The target, a DUF306 domain-containing protein from Flavobacterium (possibly one domain of it): MKRILTLGAIGLIALFESCGTAKSGPAIDILTDTNWQLTTINGKAADSTNYNSGLPVAYFSTDNKITGNGGCNRYNGSYNINDEGGINISQMASTKMFCPGNGESDYLKALESADGASVEKDKLVLLKGIEEVLVFKPKK

The starting binder, a nanobody numbered sequentially along its chain: QVQLQESGGGLVQAGGSLRLSCAVSGITLSDYSMYWYRQAPGKQRELVAIIFISGLKRYADSAKGRFTISRDNTKNTVYLQMDNLKPEDTAVYYCNAKRGSLDYWGQGTQVTVSS

Co-folded model of the target and the binder:
Amino acid sequence: MKRILTLGAIGLIALFESCGTAKSGPAIDILTDTNWQLTTINGKAADSTNYNSGLPVAYFSTDNKITGNGGCNRYNGSYNINDEGGINISQMASTKMFCPGNGESDYLKALESADGASVEKDKLVLLKGIEEVLVFKPKK
Amino acid sequence: QVQLQESGGGLVQAGGSLRLSCAVSGITLSDYSMYWYRQAPGKQRELVAIIFISGLKRYADSAKGRFTISRDNTKNTVYLQMDNLKPEDTAVYYCNAKRGSLDYWGQGTQVTVSS
Repeated sequence: MKRILTLGAIGLIALFESCGTAKSGPAIDILTDTNWQLTTINGKAADSTNYNSGLPVAYFSTDNKITGNGGCNRYNGSYNINDEGGINISQMASTKMFCPGNGESDYLKALESADGASVEKDKLVLLKGIEEVLVFKPKK
Repeated sequence: QVQLQESGGGLVQAGGSLRLSCAVSGITLSDYSMYWYRQAPGKQRELVAIIFISGLKRYADSAKGRFTISRDNTKNTVYLQMDNLKPEDTAVYYCNAKRGSLDYWGQGTQVTVSS
């Protein structure tokens, strides 16, 4: 009697073809091609006097890293974005200079809170739910 | 001249559905982010749903899972599909188009949900 027990497990692996069918829009190419400079934080124009090292900047690399200036310190972290614009930003680290005020801490807190990203050629909006927490323009 | 005209409001029983439309003229819909707001009597106007130029959709917590924003650029029209309606959804619903400093509003359509 031949053993026929080996045929049932192989078929399940072939059903993971969804890995090759993920949609990508032009928004991801725009996101990763640009240095993004902050214009609005928590509904208010970003005030440069709150950012000792200049207005915050964000750069999203194609290897899922985010880097930039938080207004005082350089920072880095990881990001993931899906085809529907859901974003997660995590594993944030920064240099440890002291600057007076809350500008950098408010920026980094808003950045890590974001769960949505709307990307246009000249505008990046990060959202928490329906609230626009950060708005950026391309840095020239 | 820019016009936003809402329609599709009315009286519906709790648990029912309505589809609101916002017909837009004088601008190209795909160049604007589109918003639905609502205002109940004696309350502040509140944001319900957004569709950004990018196509990203966002919903208020009160609408999430029940309401769906969409647009048809060929008809220059934005929609709000409202399912499983509740009495607290009773309000005037407004369509809004934004681009930079440009900010256009419709006149609103009444939605009344009876228990």

The site comprised target strands and neighbouring loops, engaged mainly by the binder's CDR2 loop. Binder Phe52 lay against target Ser118 and Leu127, Ile53 against Glu120, and Ile50 and framework Leu47 against Ile130. All structures and outcomes were computed, with each swap's effect inferred from modelling rather than measured. Each trial was compared with the template, the best design up to that point.

## Trial 1: positions 56 and 58

With serine in place of Leu56 and lysine in place of Arg58, the binder's predicted grip loosened sharply. In the template, Leu56 covered target Gly85, Ala117 and Ser118, while Arg58 formed a salt bridge with target Asp115. The variant could not be placed reliably, and the swaps' effects were inseparable.

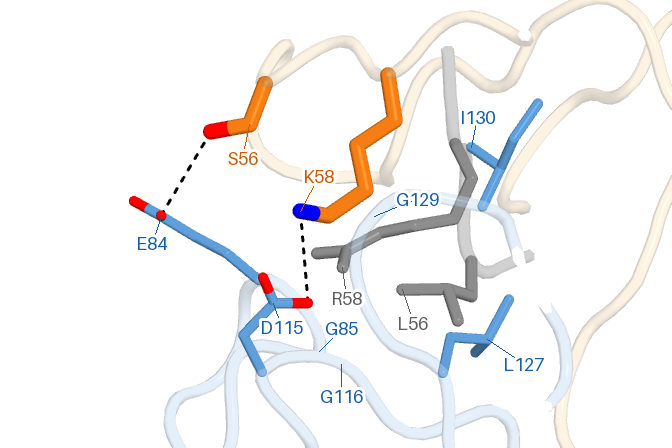
Serine at 56 and lysine at 58 near target Gly85 and Asp115, with old side chains gray, new ones orange and target residues blue. Each close-up shows one of several predicted models, with close polar atoms joined by dashes; only those that persist from model to model count as bonds in the text.

## Trial 2: position 54

Aspartate in place of Ser54 improved the predicted affinity. It kept serine's hydrogen bond to target Ser118 and added one to the backbone of Val119, plausibly because a carboxylate is a good acceptor. Elsewhere, binder Tyr35 gained a hydrogen bond to target Glu132, and Phe52 reached Val125 and Glu132. This variant became the template.

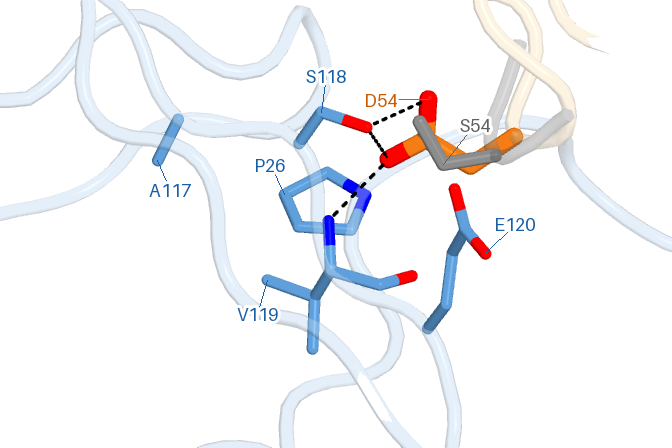
Aspartate at 54 beside target Ser118 and Val119.

## Trial 3: positions 53 and 54

After arginine was put in place of Ile53 and histidine in place of Asp54, the computed affinity was far lower. No dependable pose emerged. The pair removed both isoleucine's packing on target Glu120 and the carboxylate that bonded to Ser118 and Val119.

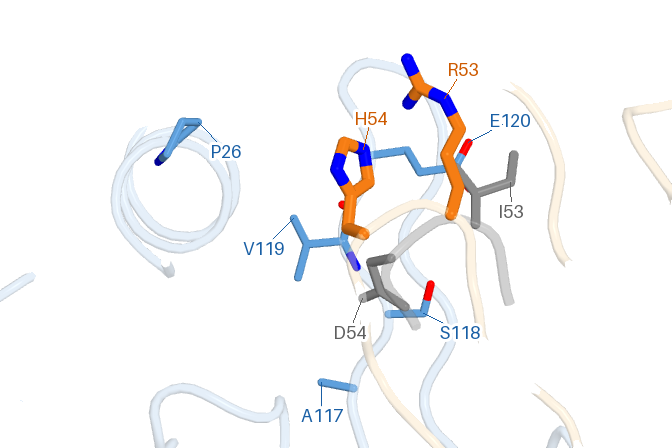
Arginine at 53 and histidine at 54 near target Ser118, Val119 and Glu120.

## Trial 4: position 54

With leucine in place of Asp54, the modelled grip slackened greatly, and the binder's placement became uncertain. Leucine has roughly aspartate's shape but no polar side-chain atoms, suggesting that the lost hydrogen bonds mattered.

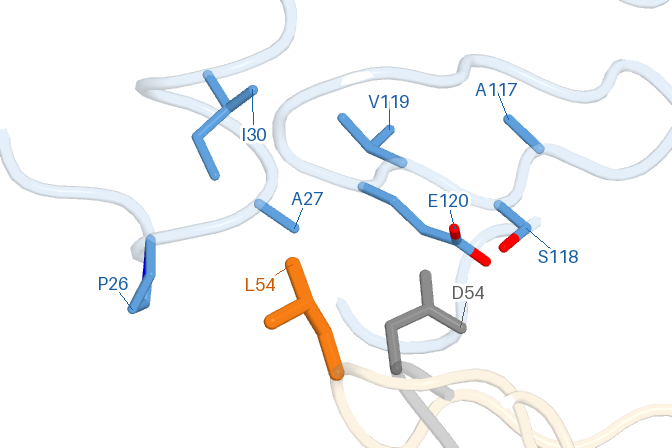
Leucine at 54 near target Ala117, Ser118 and Val119.

## Trial 5: position 54

Threonine in place of Asp54 brought a steep decline in predicted affinity, again without a trustworthy pose. Since serine had been accommodated, a hydroxyl was not itself the problem; threonine's extra methyl group may have fitted poorly against the target strand.

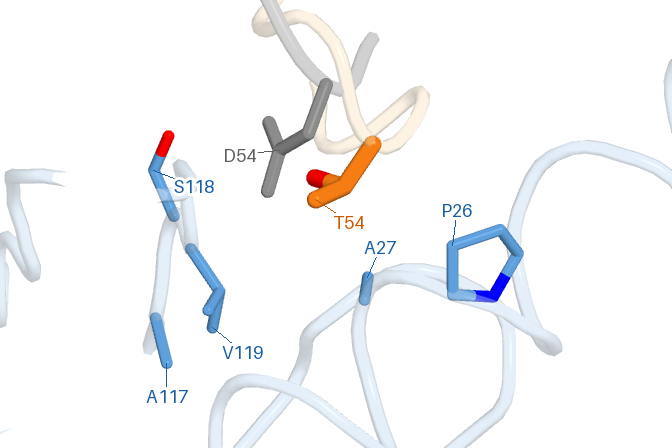
Threonine at 54 near target Ser118 and Val119.

## Trial 6: positions 52 and 58

With tyrosine in place of Phe52 and asparagine in place of Arg58, the expected affinity was much lower. Phe52 had rested on target Val125 and Leu127, and Arg58 had supplemented its salt bridge with hydrogen bonds to the backbone of Asp115 and Gly129. Either change could have caused the loss of a reliable pose.

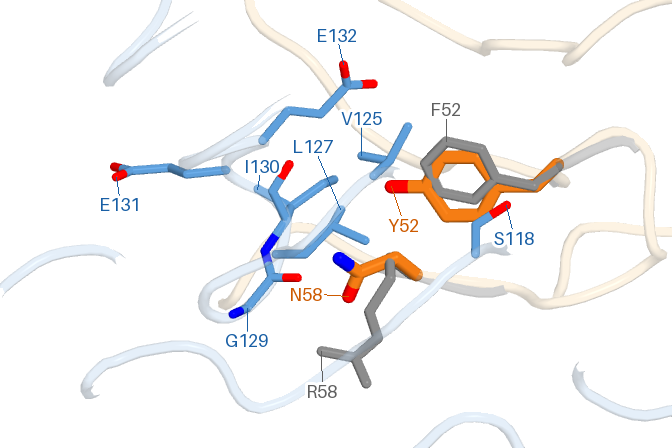
Tyrosine at 52 and asparagine at 58, laid onto the template's pose, near target Val125, Leu127 and Gly129.

## Trial 7: position 54

Glutamate in place of Asp54 loosened the predicted grip. The hydrogen bonds to target Ser118 and Val119 survived, but the longer side chain brought its negative charge close to target Glu120. Repulsion was a likely cause.

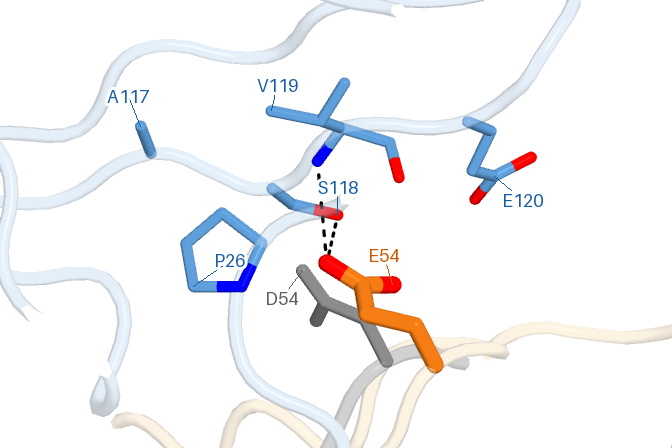
Glutamate at 54 near target Ser118, Val119 and Glu120.

## Trial 8: position 53

Arginine in place of Ile53 left the predicted affinity about level with the template's. Arginine still leaned on target Glu120 and added a salt bridge to it, perhaps offset by the cost of shedding water. This tolerance pointed to histidine as the likelier cause of the decline in trial 3. Ile53 was retained.

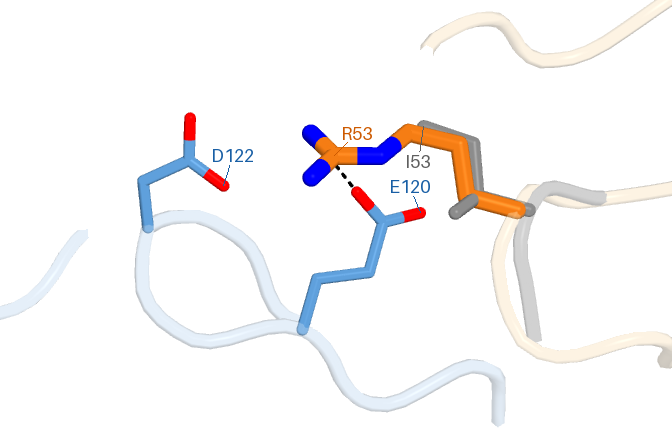
Arginine at 53 near target Glu120 and Asp122.

## Trial 9: positions 33 and 50

After threonine was put in place of Ser33, in CDR1, and valine in place of Ile50, the computed affinity was higher. Position 33 still only grazed target Glu120, and position 50 still met Ile130. The pose shifted, but the contacts did not explain the gain or credit either swap. Both entered the template.

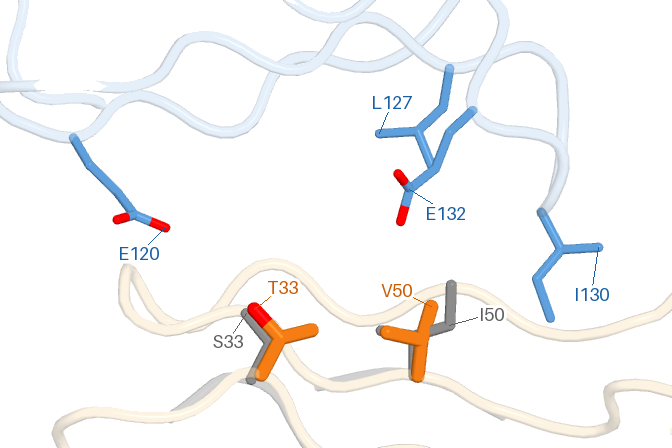
Threonine at 33 and valine at 50 near target Glu120 and Ile130.

## Trial 10: positions 35 and 58

With aspartate in place of Tyr35 and proline in place of Arg58, the modelled grip weakened. Asp35 made no lasting contact where tyrosine had bonded to target Glu132. Pro58 lay against target Leu127 and Ile130 but could supply neither arginine's salt bridge nor its hydrogen bonds. The binder moved, and Phe52 also left Glu132. Any of these losses could have contributed.

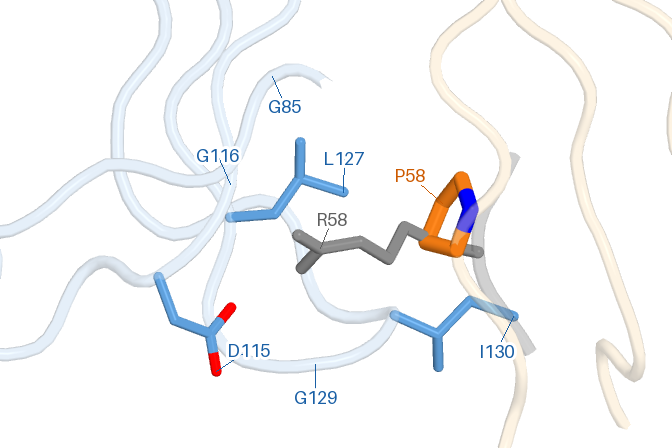
Proline at 58 near target Asp115, Leu127, Gly129 and Ile130.

## Trial 11: positions 52 and 54

Tyrosine in place of Phe52, together with asparagine in place of Asp54, caused a large decline in predicted affinity. In the altered pose, Tyr52 hydrogen-bonded to target Glu132 but no longer touched Val125. Asn54 merely brushed the strand to which aspartate had bonded, and binder Leu56 came away from target Ser118. Neither swap was tested alone.

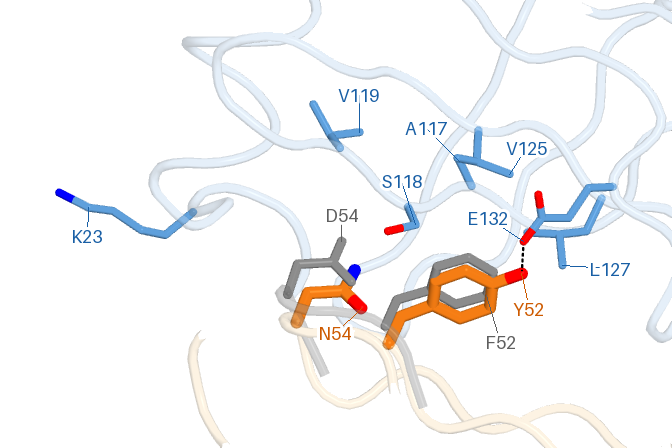
Tyrosine at 52 and asparagine at 54 near target Ser118, Val119 and Glu132.

## Trial 12: position 56

With aspartate in place of Leu56, the expected affinity was far lower, and no convincing pose remained. Leucine had covered target Ala117 and Ser118. A carboxylate was probably costly to bury there, particularly with target Glu84 nearby.

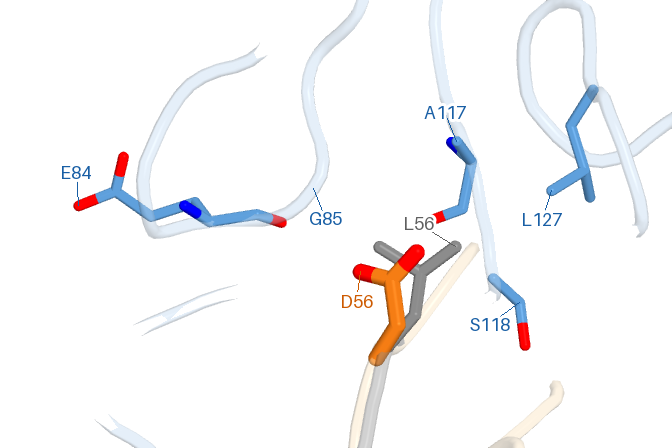
Aspartate at 56, laid onto the template's pose, near target Glu84, Ala117 and Ser118.

## Trial 13: position 56

Valine in place of Leu56 tightened the predicted grip. The binder settled differently, with valine leaving target Ala117, keeping Ser118 and meeting Gly25, Pro26 and Gly85. Binder Asp54 now also lay against Gly25 and formed a backbone-to-backbone hydrogen bond with it. The smaller nonpolar side chain apparently let this target loop nestle closer, outweighing the loss of the Tyr35 and Phe52 contacts with Glu132. Val56 was carried forward.

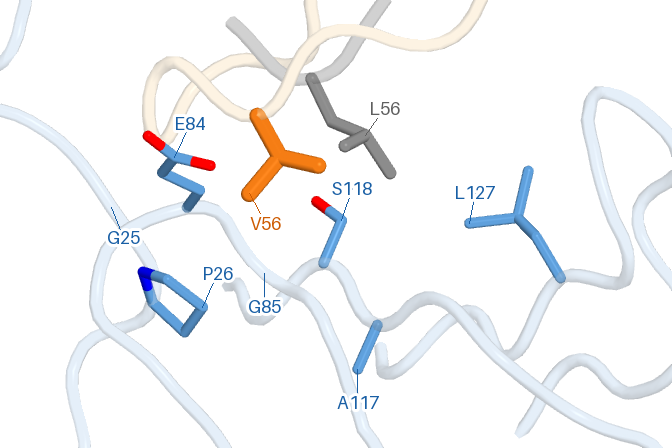
Valine at 56 among target Gly25, Pro26, Gly85 and Ser118.

## Trial 14: positions 35 and 50

Phenylalanine in place of Tyr35, with tyrosine in place of Val50, produced a marked decline in computed affinity and left the pose unresolved. Tyr35 had by then scarcely touched target Glu132, whereas Val50 sat against Ile130. Crowding at position 50 was therefore plausible, though not isolated.

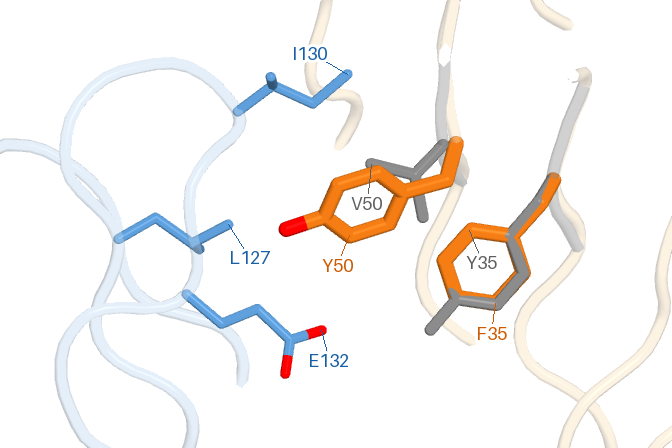
Phenylalanine at 35 and tyrosine at 50, laid onto the template's pose, near target Ile130 and Glu132.

## Trial 15: position 55

With asparagine in place of Gly55, the predicted affinity was about the same. Asparagine rested on target Ser24, which glycine had only skimmed, but this contact seemingly added little. The template kept glycine.

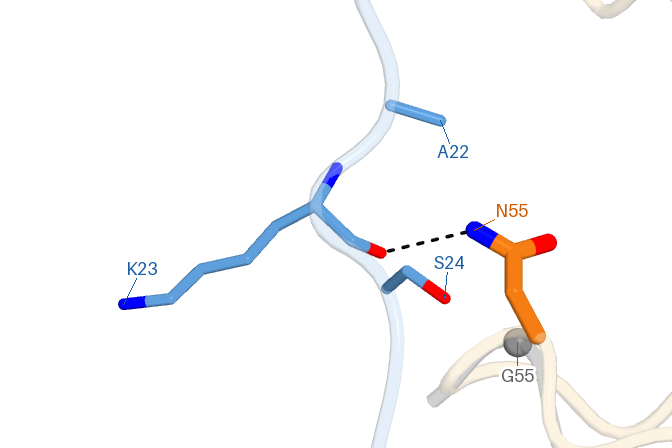
Asparagine at 55 beside target Ser24.

## Trial 16: position 54

Arginine in place of Asp54 loosened the modelled grip. Arginine lay against target Ala27 and gave up the hydrogen bonds to Gly25, Ser118 and Val119, which probably explained the decline. As the pose changed, binder Val56 also lost target Pro26.

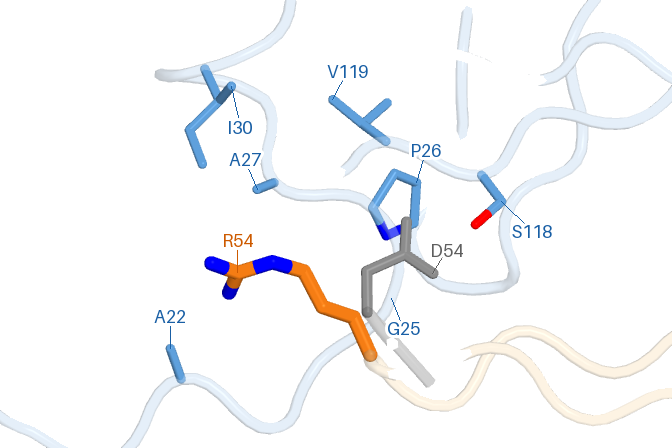
Arginine at 54 near target Gly25, Ala27 and Ser118.

## Trial 17: positions 55 and 59

Leucine in place of Gly55, with arginine in place of Tyr59, brought a severe decline in predicted affinity. Leu55 had no persistent target contact, and Arg59, like tyrosine, only grazed target Ile130. These marginal contacts did not explain the result. Leucine may have strained a turn that suits glycine or asparagine, but its effect was not isolated.

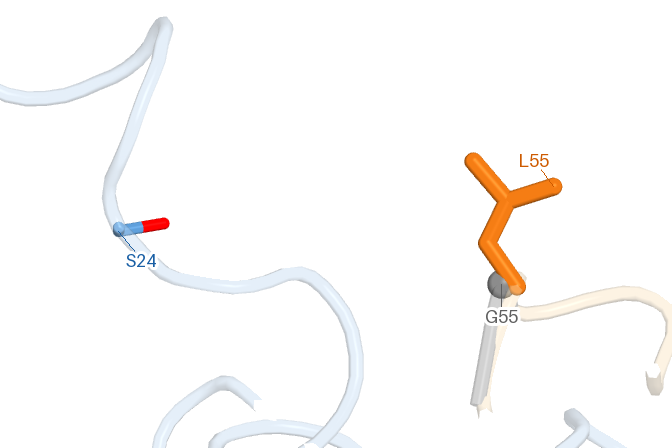
Leucine at 55 near target Ser24.

## The final design

The best design, from trial 13, carried Thr33, Val50, Asp54 and Val56. Its interface was modelled with confidence, and its predicted affinity was far above the starting binder's.

Its sequence: QVQLQESGGGLVQAGGSLRLSCAVSGITLSDYTMYWYRQAPGKQRELVAVIFIDGVKRYADSAKGRFTISRDNTKNTVYLQMDNLKPEDTAVYYCNAKRGSLDYWGQGTQVTVSS

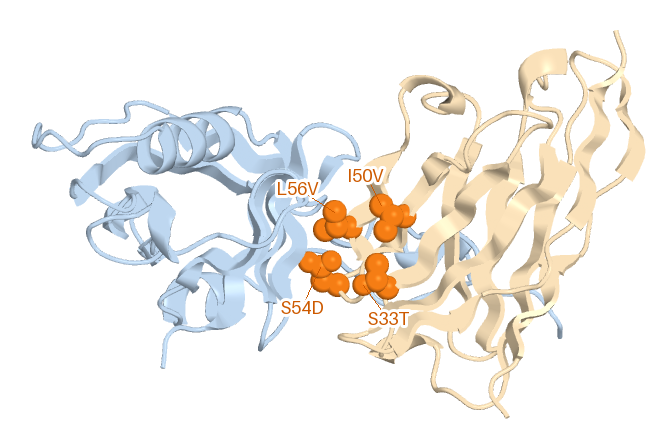
The final complex, with the target pale blue, the binder pale orange and side chains that differ from the start as orange spheres.

The predictions favored aspartate at binder position 54, short enough to bond to target Ser118 and Val119 without bringing its charge close to Glu120. At 56 they favored a compact nonpolar side chain against target Gly25, Pro26 and Gly85. Around these, the best design kept Phe52 on target Leu127, aliphatic residues at 47 and 50 on Ile130, and Arg58 paired with Asp115, although positions 50, 52 and 58 were varied only in combination and 47 not at all. Position 53 accepted isoleucine or arginine, and 55 accepted glycine or asparagine. The predictions argued against longer, nonpolar or beta-branched residues at 54, a negative charge at 56 and, more tentatively, a bulky ring at 50.